The target is a UPF0033 domain-containing protein from Actinomycetota, possibly just one domain of it: MIELDCLGQRCPLPVIALARRIRDVAIGEVVRVLADDPAAANDIPAWCRMKQQEYLGSPEADAFEVRRLS

Its site spans helices and loops, and the binder is a nanobody that starts as: QVQLQESGGGLVQAGGSLRLSCTTSGFTDDIFLLSWFRQAPGEEREFVGEIISFSGTTRYADSVKGRFTISRDNAKNTFYLQMNSLKTEDTAVYYCARFRADYDDPYDEKGYDPWGQGTQVTVSS

Structure prediction before any mutation:
Amino acid sequence: MIELDCLGQRCPLPVIALARRIRDVAIGEVVRVLADDPAAANDIPAWCRMKQQEYLGSPEADAFEVRRLS
Amino acid sequence: QVQLQESGGGLVQAGGSLRLSCTTSGFTDDIFLLSWFRQAPGEEREFVGEIISFSGTTRYADSVKGRFTISRDNAKNTFYLQMNSLKTEDTAVYYCARFRADYDDPYDEKGYDPWGQGTQVTVSS
Repeated sequence: MIELDCLGQRCPLPVIALARRIRDVAIGEVVRVLADDPAAANDIPAWCRMKQQEYLGSPEADAFEVRRLS
Repeated sequence: QVQLQESGGGLVQAGGSLRLSCTTSGFTDDIFLLSWFRQAPGEEREFVGEIISFSGTTRYADSVKGRFTISRDNAKNTFYLQMNSLKTEDTAVYYCARFRADYDDPYDEKGYDPWGQGTQVTVSS
């Protein structure tokens, strides 16, 4: 699992970072994104639907977890 | 070539409605933020609102909240600015622009490239 520190960044910047870094993990592995822009709660799941990755949820405030599927 | 073109401007009475279009071409990235700005004569460009390409999330300047709505068509190559309850102070040239991925402030016009050529909206009393 890798963790991306995107606190203080406006969307779409956290999603751009996620999209760039998800290739750094093996399929089935998790990327955690830290983001405090309120739009991230909508944008990260939406990105997962678009790219057919698995959104695992938000385990704590300002944290979002995505499993690479492809 | 990434290109944007606005259309739909015109003359409208105060209280009326108008829908602007922004047609996009040459976009290779599916993650982008598209914004509308406006510029009245003698003024700086003013942020109006934004839409995020994949989520449809929108944000608006306080001066237009509740009156303007940004949306995207099903083909995903045209964006709309629906302007309702228009006021004379909404008179301006309206631009659409794409936020640069290498910039970090979506409200700053310097963070946008390319820009459309603009479309004039005139609201008469």

On the target, P12, L13, V15, I16, W47 and M50 offer nonpolar surface, while R10, R20, D37, D43 and K51 supply charges. From here on, target residues are marked as such and all others are the nanobody's, numbered sequentially rather than by an antibody scheme. Every structure and outcome here is a computed prediction, untested by experiment.

Problem. We need a binder at least as good as the starting one, our first working design. Does S55K in CDR2 clear that bar?

Solution. No, its predicted binding falls short. S55 sits against target D43 and hydrogen-bonds to it. Lysine offers a complementary charge but may be too long for the space, although no reliable model of the complex emerges to confirm this.

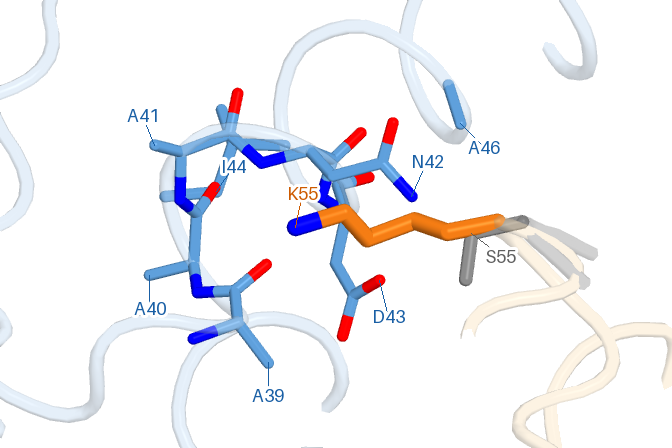
S55K laid onto the earlier pose near target N42 and D43, with the old side chain gray, the new one orange and target residues blue. These views use one predicted model apiece and draw its polar contacts as dashes; the text follows the consensus of the predictions, so the two can differ.

Problem. Characterise the binding outcome of R59S in CDR2.

Solution. Binding is predicted to be impaired. R59 forms a salt bridge with target D37 and lies against target R10 despite their like charges. The candidate cannot be placed with confidence, but serine presumably lacks the reach and charge to stand in.

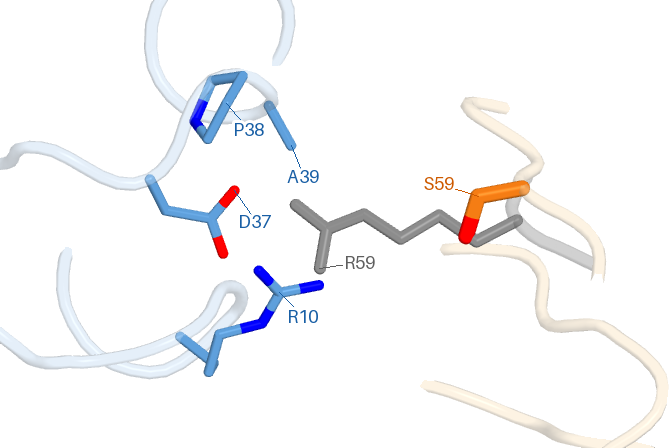
R59S beside target R10 and D37.

Problem. Does D30I/I31W in CDR1 give the target a stronger partner?

Solution. No, a far weaker one is predicted, with no dependable pose. D30 touches target M50 and pairs with target K51, while I31 rests on target I16 and W47. The lost charge, the added bulk or both could be responsible.

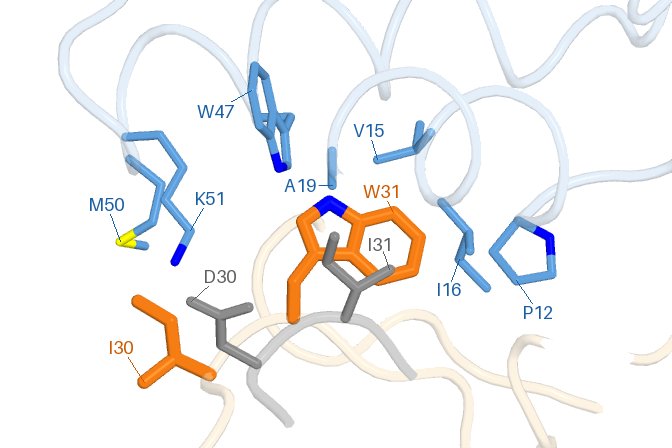
D30I/I31W near target I16, W47, M50 and K51.

Problem. Would I31F alone count as an affinity-maturing edit?

Solution. Yes, predicted affinity rises greatly, and this becomes the working design. Curiously, F31 gives up isoleucine's contacts with target I16 and W47 and makes no lasting ones itself. Instead, F32 settles on target P12 and V15, and D29 takes over the salt bridge to target K51 as D30 disengages. The benefit seems to come from rearranging CDR1.

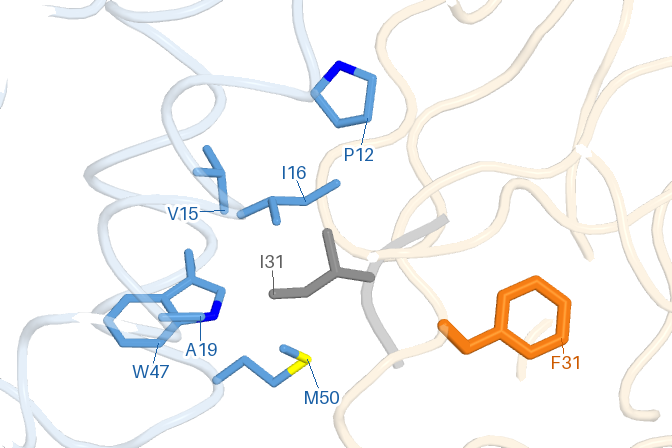
I31F with target P12, V15, I16 and W47.

Problem. Is F54V/D102Q, in CDR2 and CDR3, worse at binding than the working design?

Solution. Yes, it is predicted to be far worse, and its placement is uncertain. F54 nestles among target V15, D43, A46, W47 and M50, whereas D102 only grazes target R20. Valine probably cannot fill the ring's space, though the two edits are not separated.

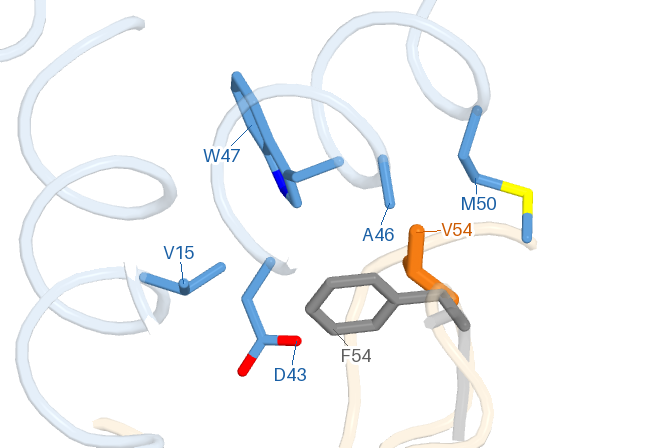
F54V among target V15, A46, W47 and M50.

Problem. Does L33N/F54H, in CDR1 and CDR2, at least match the working design?

Solution. No, computed binding falls far short. L33 covers target P12, and F54 occupies the largely nonpolar patch around target W47. Both replacements are more polar, which plausibly suits these surfaces poorly, but there is no trustworthy pose to inspect.

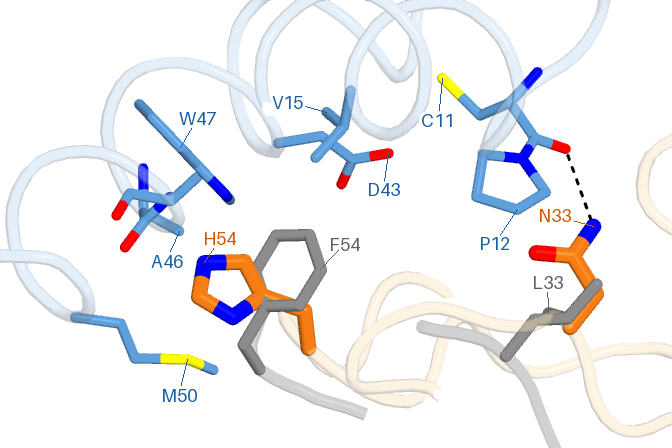
L33N/F54H near target P12, V15 and W47.

Problem. What happens to binding with I52Y/F99M, in CDR2 and CDR3?

Solution. It is expected to suffer badly, and the model finds no convincing arrangement. I52 contacts target P12 and D43, and F99 spans target P12, L13 and I16. Tyrosine may crowd the first spot, while flexible methionine may cover the second less well than a ring.

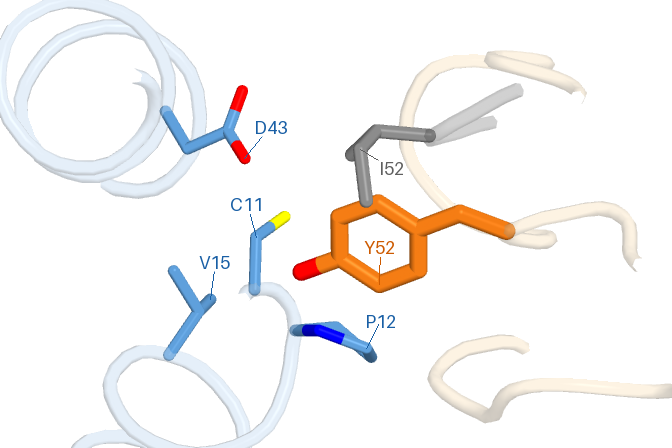
I52Y beside target C11, P12 and D43.

Problem. Does L33I in CDR1 make the nanobody a stronger partner?

Solution. No, a much weaker one in the prediction. Isoleucine still meets target P12, but the pose shifts. D30 and F31 gain contact with target M50, and F31 with target A19, while F32 leaves target P12 and V15 and D29 loses target K51. Branching next to the backbone may undo the CDR1 arrangement that came with I31F.

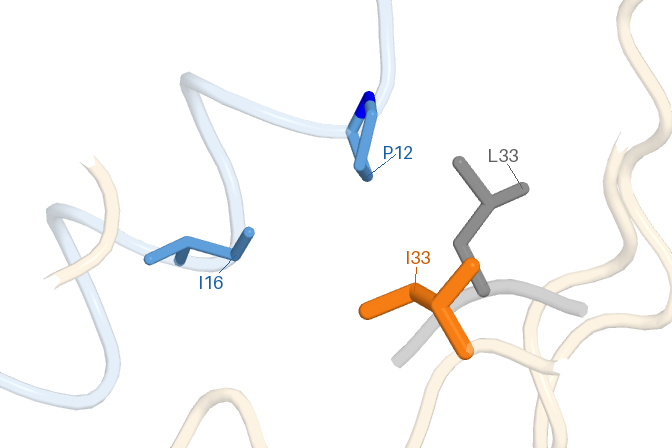
L33I beside target P12 and I16.

Problem. Would L33A/P106I, in CDR1 and CDR3, mature affinity?

Solution. Yes, modelled affinity improves, and both edits are carried forward. A33 keeps the contact with target P12, and I106 the one with target R10. R59 gains a hydrogen bond to the backbone of target C11, although E50 loses its salt bridge and Y107 its hydrogen bond to target R10. This comparison alone cannot divide the credit.

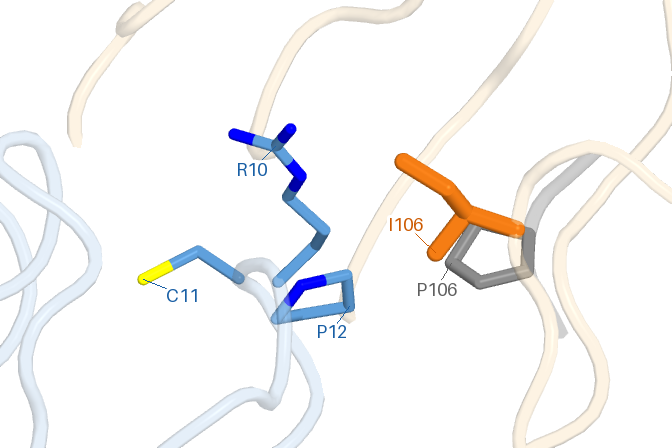
P106I near target R10, C11 and P12.

Problem. Does I52T in CDR2 bind less well than the new working design?

Solution. Yes, predicted binding is worse. I52 touches target C11, P12 and D43; threonine keeps only the last, adding a hydrogen bond to it. S55 gains contact with target N42, but F54 loses its contact and T57 its hydrogen bond with target D43. The new bond apparently fails to repay these losses.

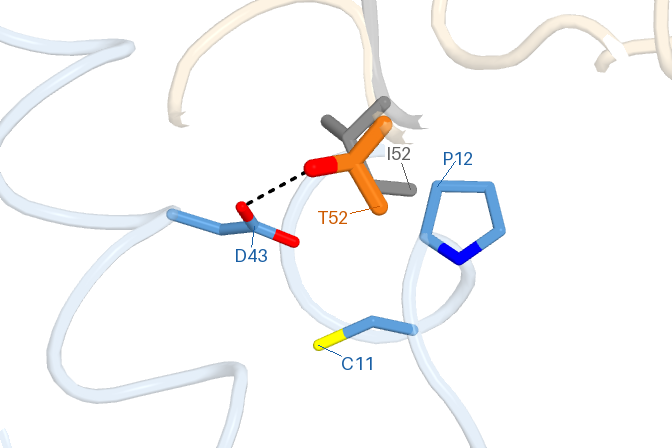
I52T with target C11, P12 and D43.

Problem. Does F99L/I106P in CDR3 clear the bar set by the working design?

Solution. No, predicted binding misses it widely. L99 retains target P12 but not target L13 or I16, and residue 106 moves from target R10 to target L13. A33 also loses target P12, and both I52 and R59 lose target C11, suggesting a loosening that spreads beyond CDR3.

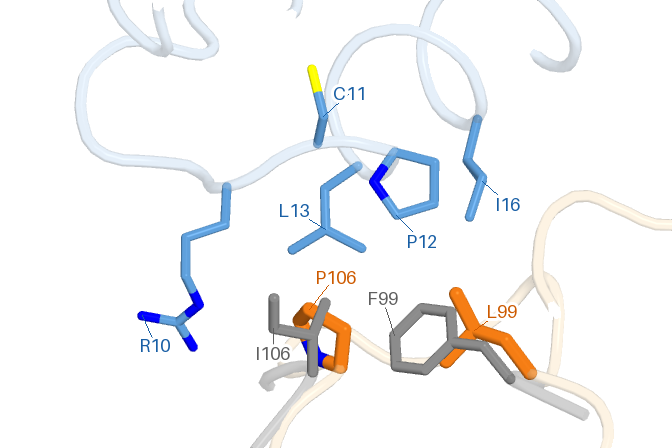
F99L/I106P near target R10, P12, L13 and I16.

Problem. How would you characterise I52T/D104Y, in CDR2 and CDR3?

Solution. Computed binding is severely impaired. T52 again surrenders target C11 and P12, now touching target D43 without a hydrogen bond. Residue 104 merely skims target L13 either way, so the contacts leave its share unexplained.

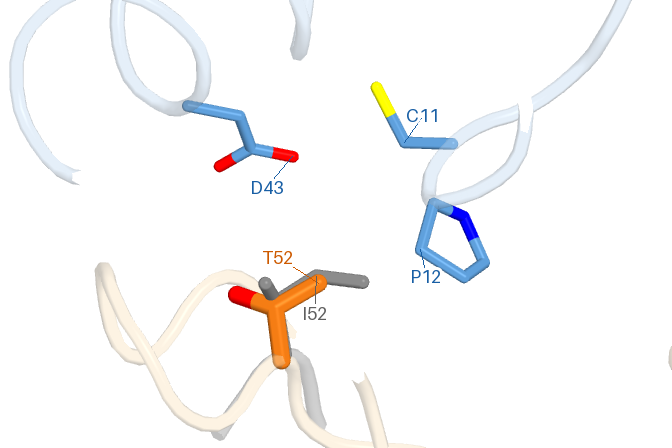
I52T facing target C11, P12 and D43.

Problem. Does I106P by itself give the target a stronger partner?

Solution. No, a far weaker one is expected. Isoleucine rests against target R10, while proline only brushes target R10 through L13. With A33 in place, then, I106 matters in its own right, perhaps through its reach or its less constrained backbone.

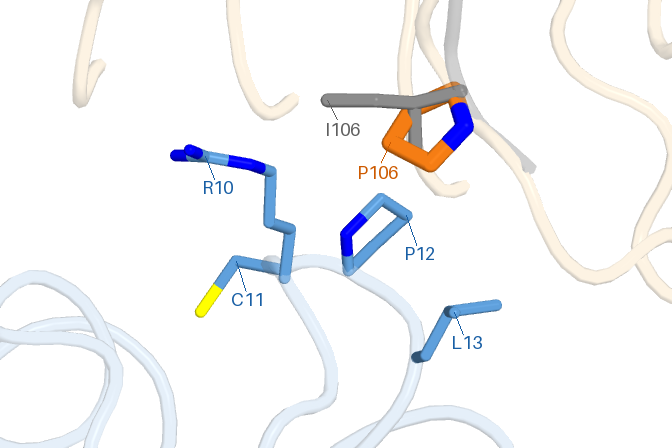
I106P alongside target R10, C11, P12 and L13.

Problem. Is D29E/F32Y in CDR1 an affinity-maturing pair?

Solution. Yes, predicted affinity increases, and both edits join the working design. D29 by now scarcely reaches target K51, whereas glutamate, one carbon longer, forms a salt bridge with it. Y32 keeps the ring's contacts with target P12, V15 and I16 but drops target A19. The bridge is a plausible cause, though the edits arrive together.

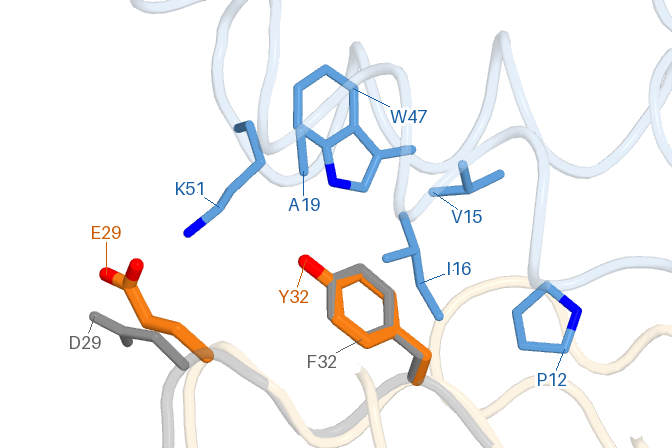
D29E/F32Y with target P12, V15, I16 and K51.

Problem. Is F54H/R59Q in CDR2 a poorer binder than the working design?

Solution. Yes, far poorer by prediction. H54 holds target A46, W47 and M50 but lets go of target V15 and D43. Q59 hydrogen-bonds to target R10 and removes the like-charge pairing, yet forfeits the salt bridge to target D37 and the bond to target C11. Either set of losses could dominate.

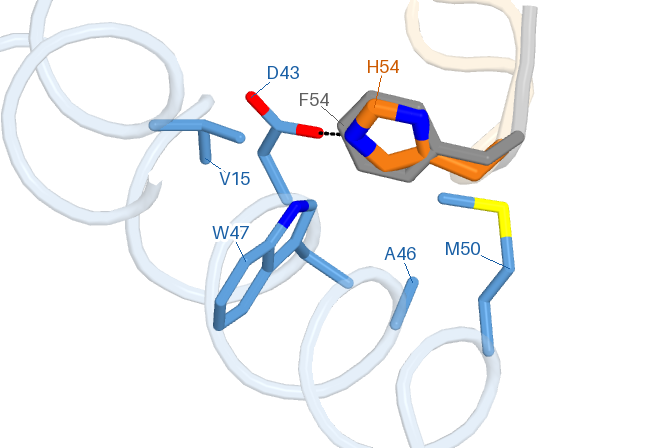
F54H among target V15, D43, A46, W47 and M50.

Problem. Is D104E/Y107L in CDR3 at least as good as the working design?

Solution. No, its modelled binding is much weaker. Residue 104 stays at the fringe of target L13, and leucine loses the faint contact Y107 has with target R10. Such small differences do not explain the drop.

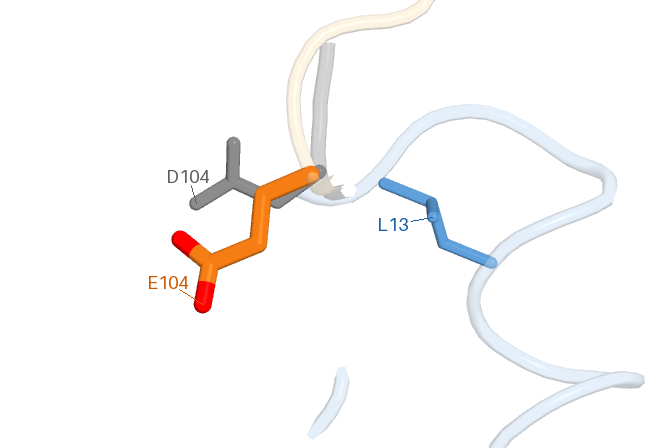
D104E beside target L13.

Problem. Describe the binding outcome of E29Y/Y107L, in CDR1 and CDR3.

Solution. A large impairment is predicted. Uncharged Y29 loses the salt bridge to target K51 and finds no stable substitute, and T57 slips off target A39. Residue 107 remains marginal at target R10, but Y107L is shared with the previous candidate, so the lost bridge cannot take all the blame with certainty.

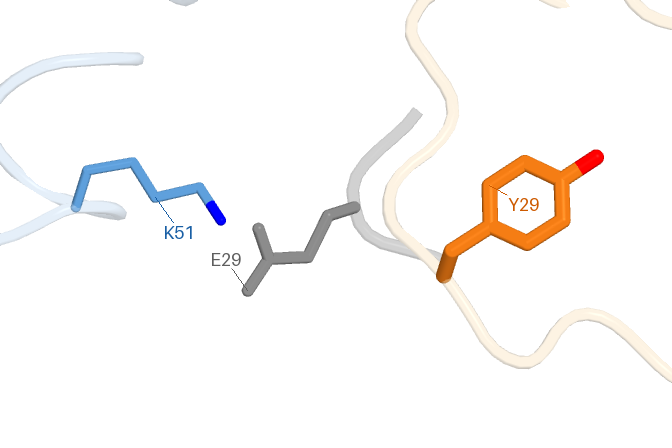
E29Y beside target K51.

Problem. Does Y32F in CDR1 yield a stronger partner?

Solution. No, the prediction is an equivalent one, and Y32 stays. Both rings lie on target P12, V15 and I16, with phenylalanine adding target A19. The hydroxyl appears dispensable, which points to D29E as the source of the earlier paired gain.

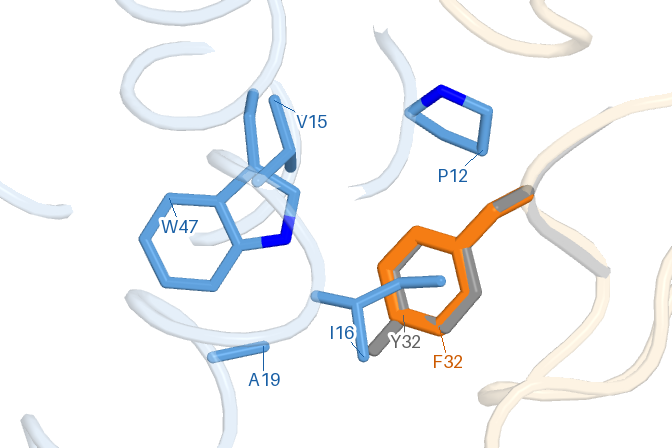
Y32F with target P12, V15, I16 and A19.

The best design overall carries D29E/I31F/F32Y/L33A/P106I, has a confidently modelled interface and is predicted to bind far better than the start: QVQLQESGGGLVQAGGSLRLSCTTSGFTEDFYALSWFRQAPGEEREFVGEIISFSGTTRYADSVKGRFTISRDNAKNTFYLQMNSLKTEDTAVYYCARFRADYDDIYDEKGYDPWGQGTQVTVSS

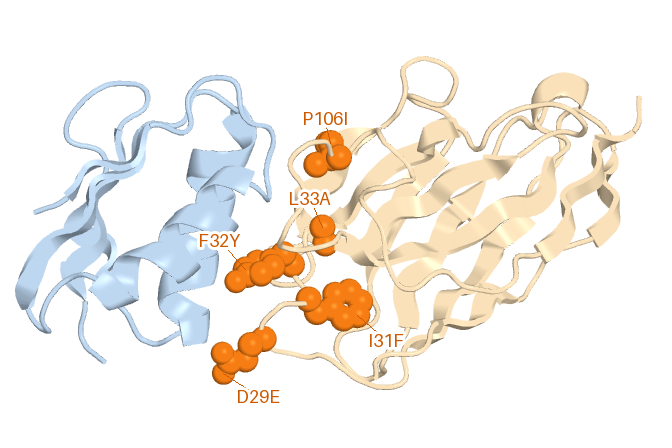
The final complex, with the target pale blue, the nanobody pale orange and side chains that differ from the start as orange spheres.

What, then, does this target want? The predictions favor a nonpolar core: F54 against target V15, A46, W47 and M50, F99 across target P12, L13 and I16, and phenylalanine or tyrosine at 32. They favor I52 over target C11 and P12, and A33 together with I106, which meets target R10. F31 helps without a steady contact, probably by shaping CDR1.

Around that core, they favor polar side chains of suitable length: E29 for target K51, R59 for target D37 and the C11 backbone, and small S55 and T57 for target D43, while the backbone of A101 bonds to target R20. They disfavor lysine at 55, serine at 59, threonine at 52, isoleucine at 33 and, alongside A33, proline at 106. Replacing F54, F99 or Y107 also looks risky, though that evidence comes only from paired edits.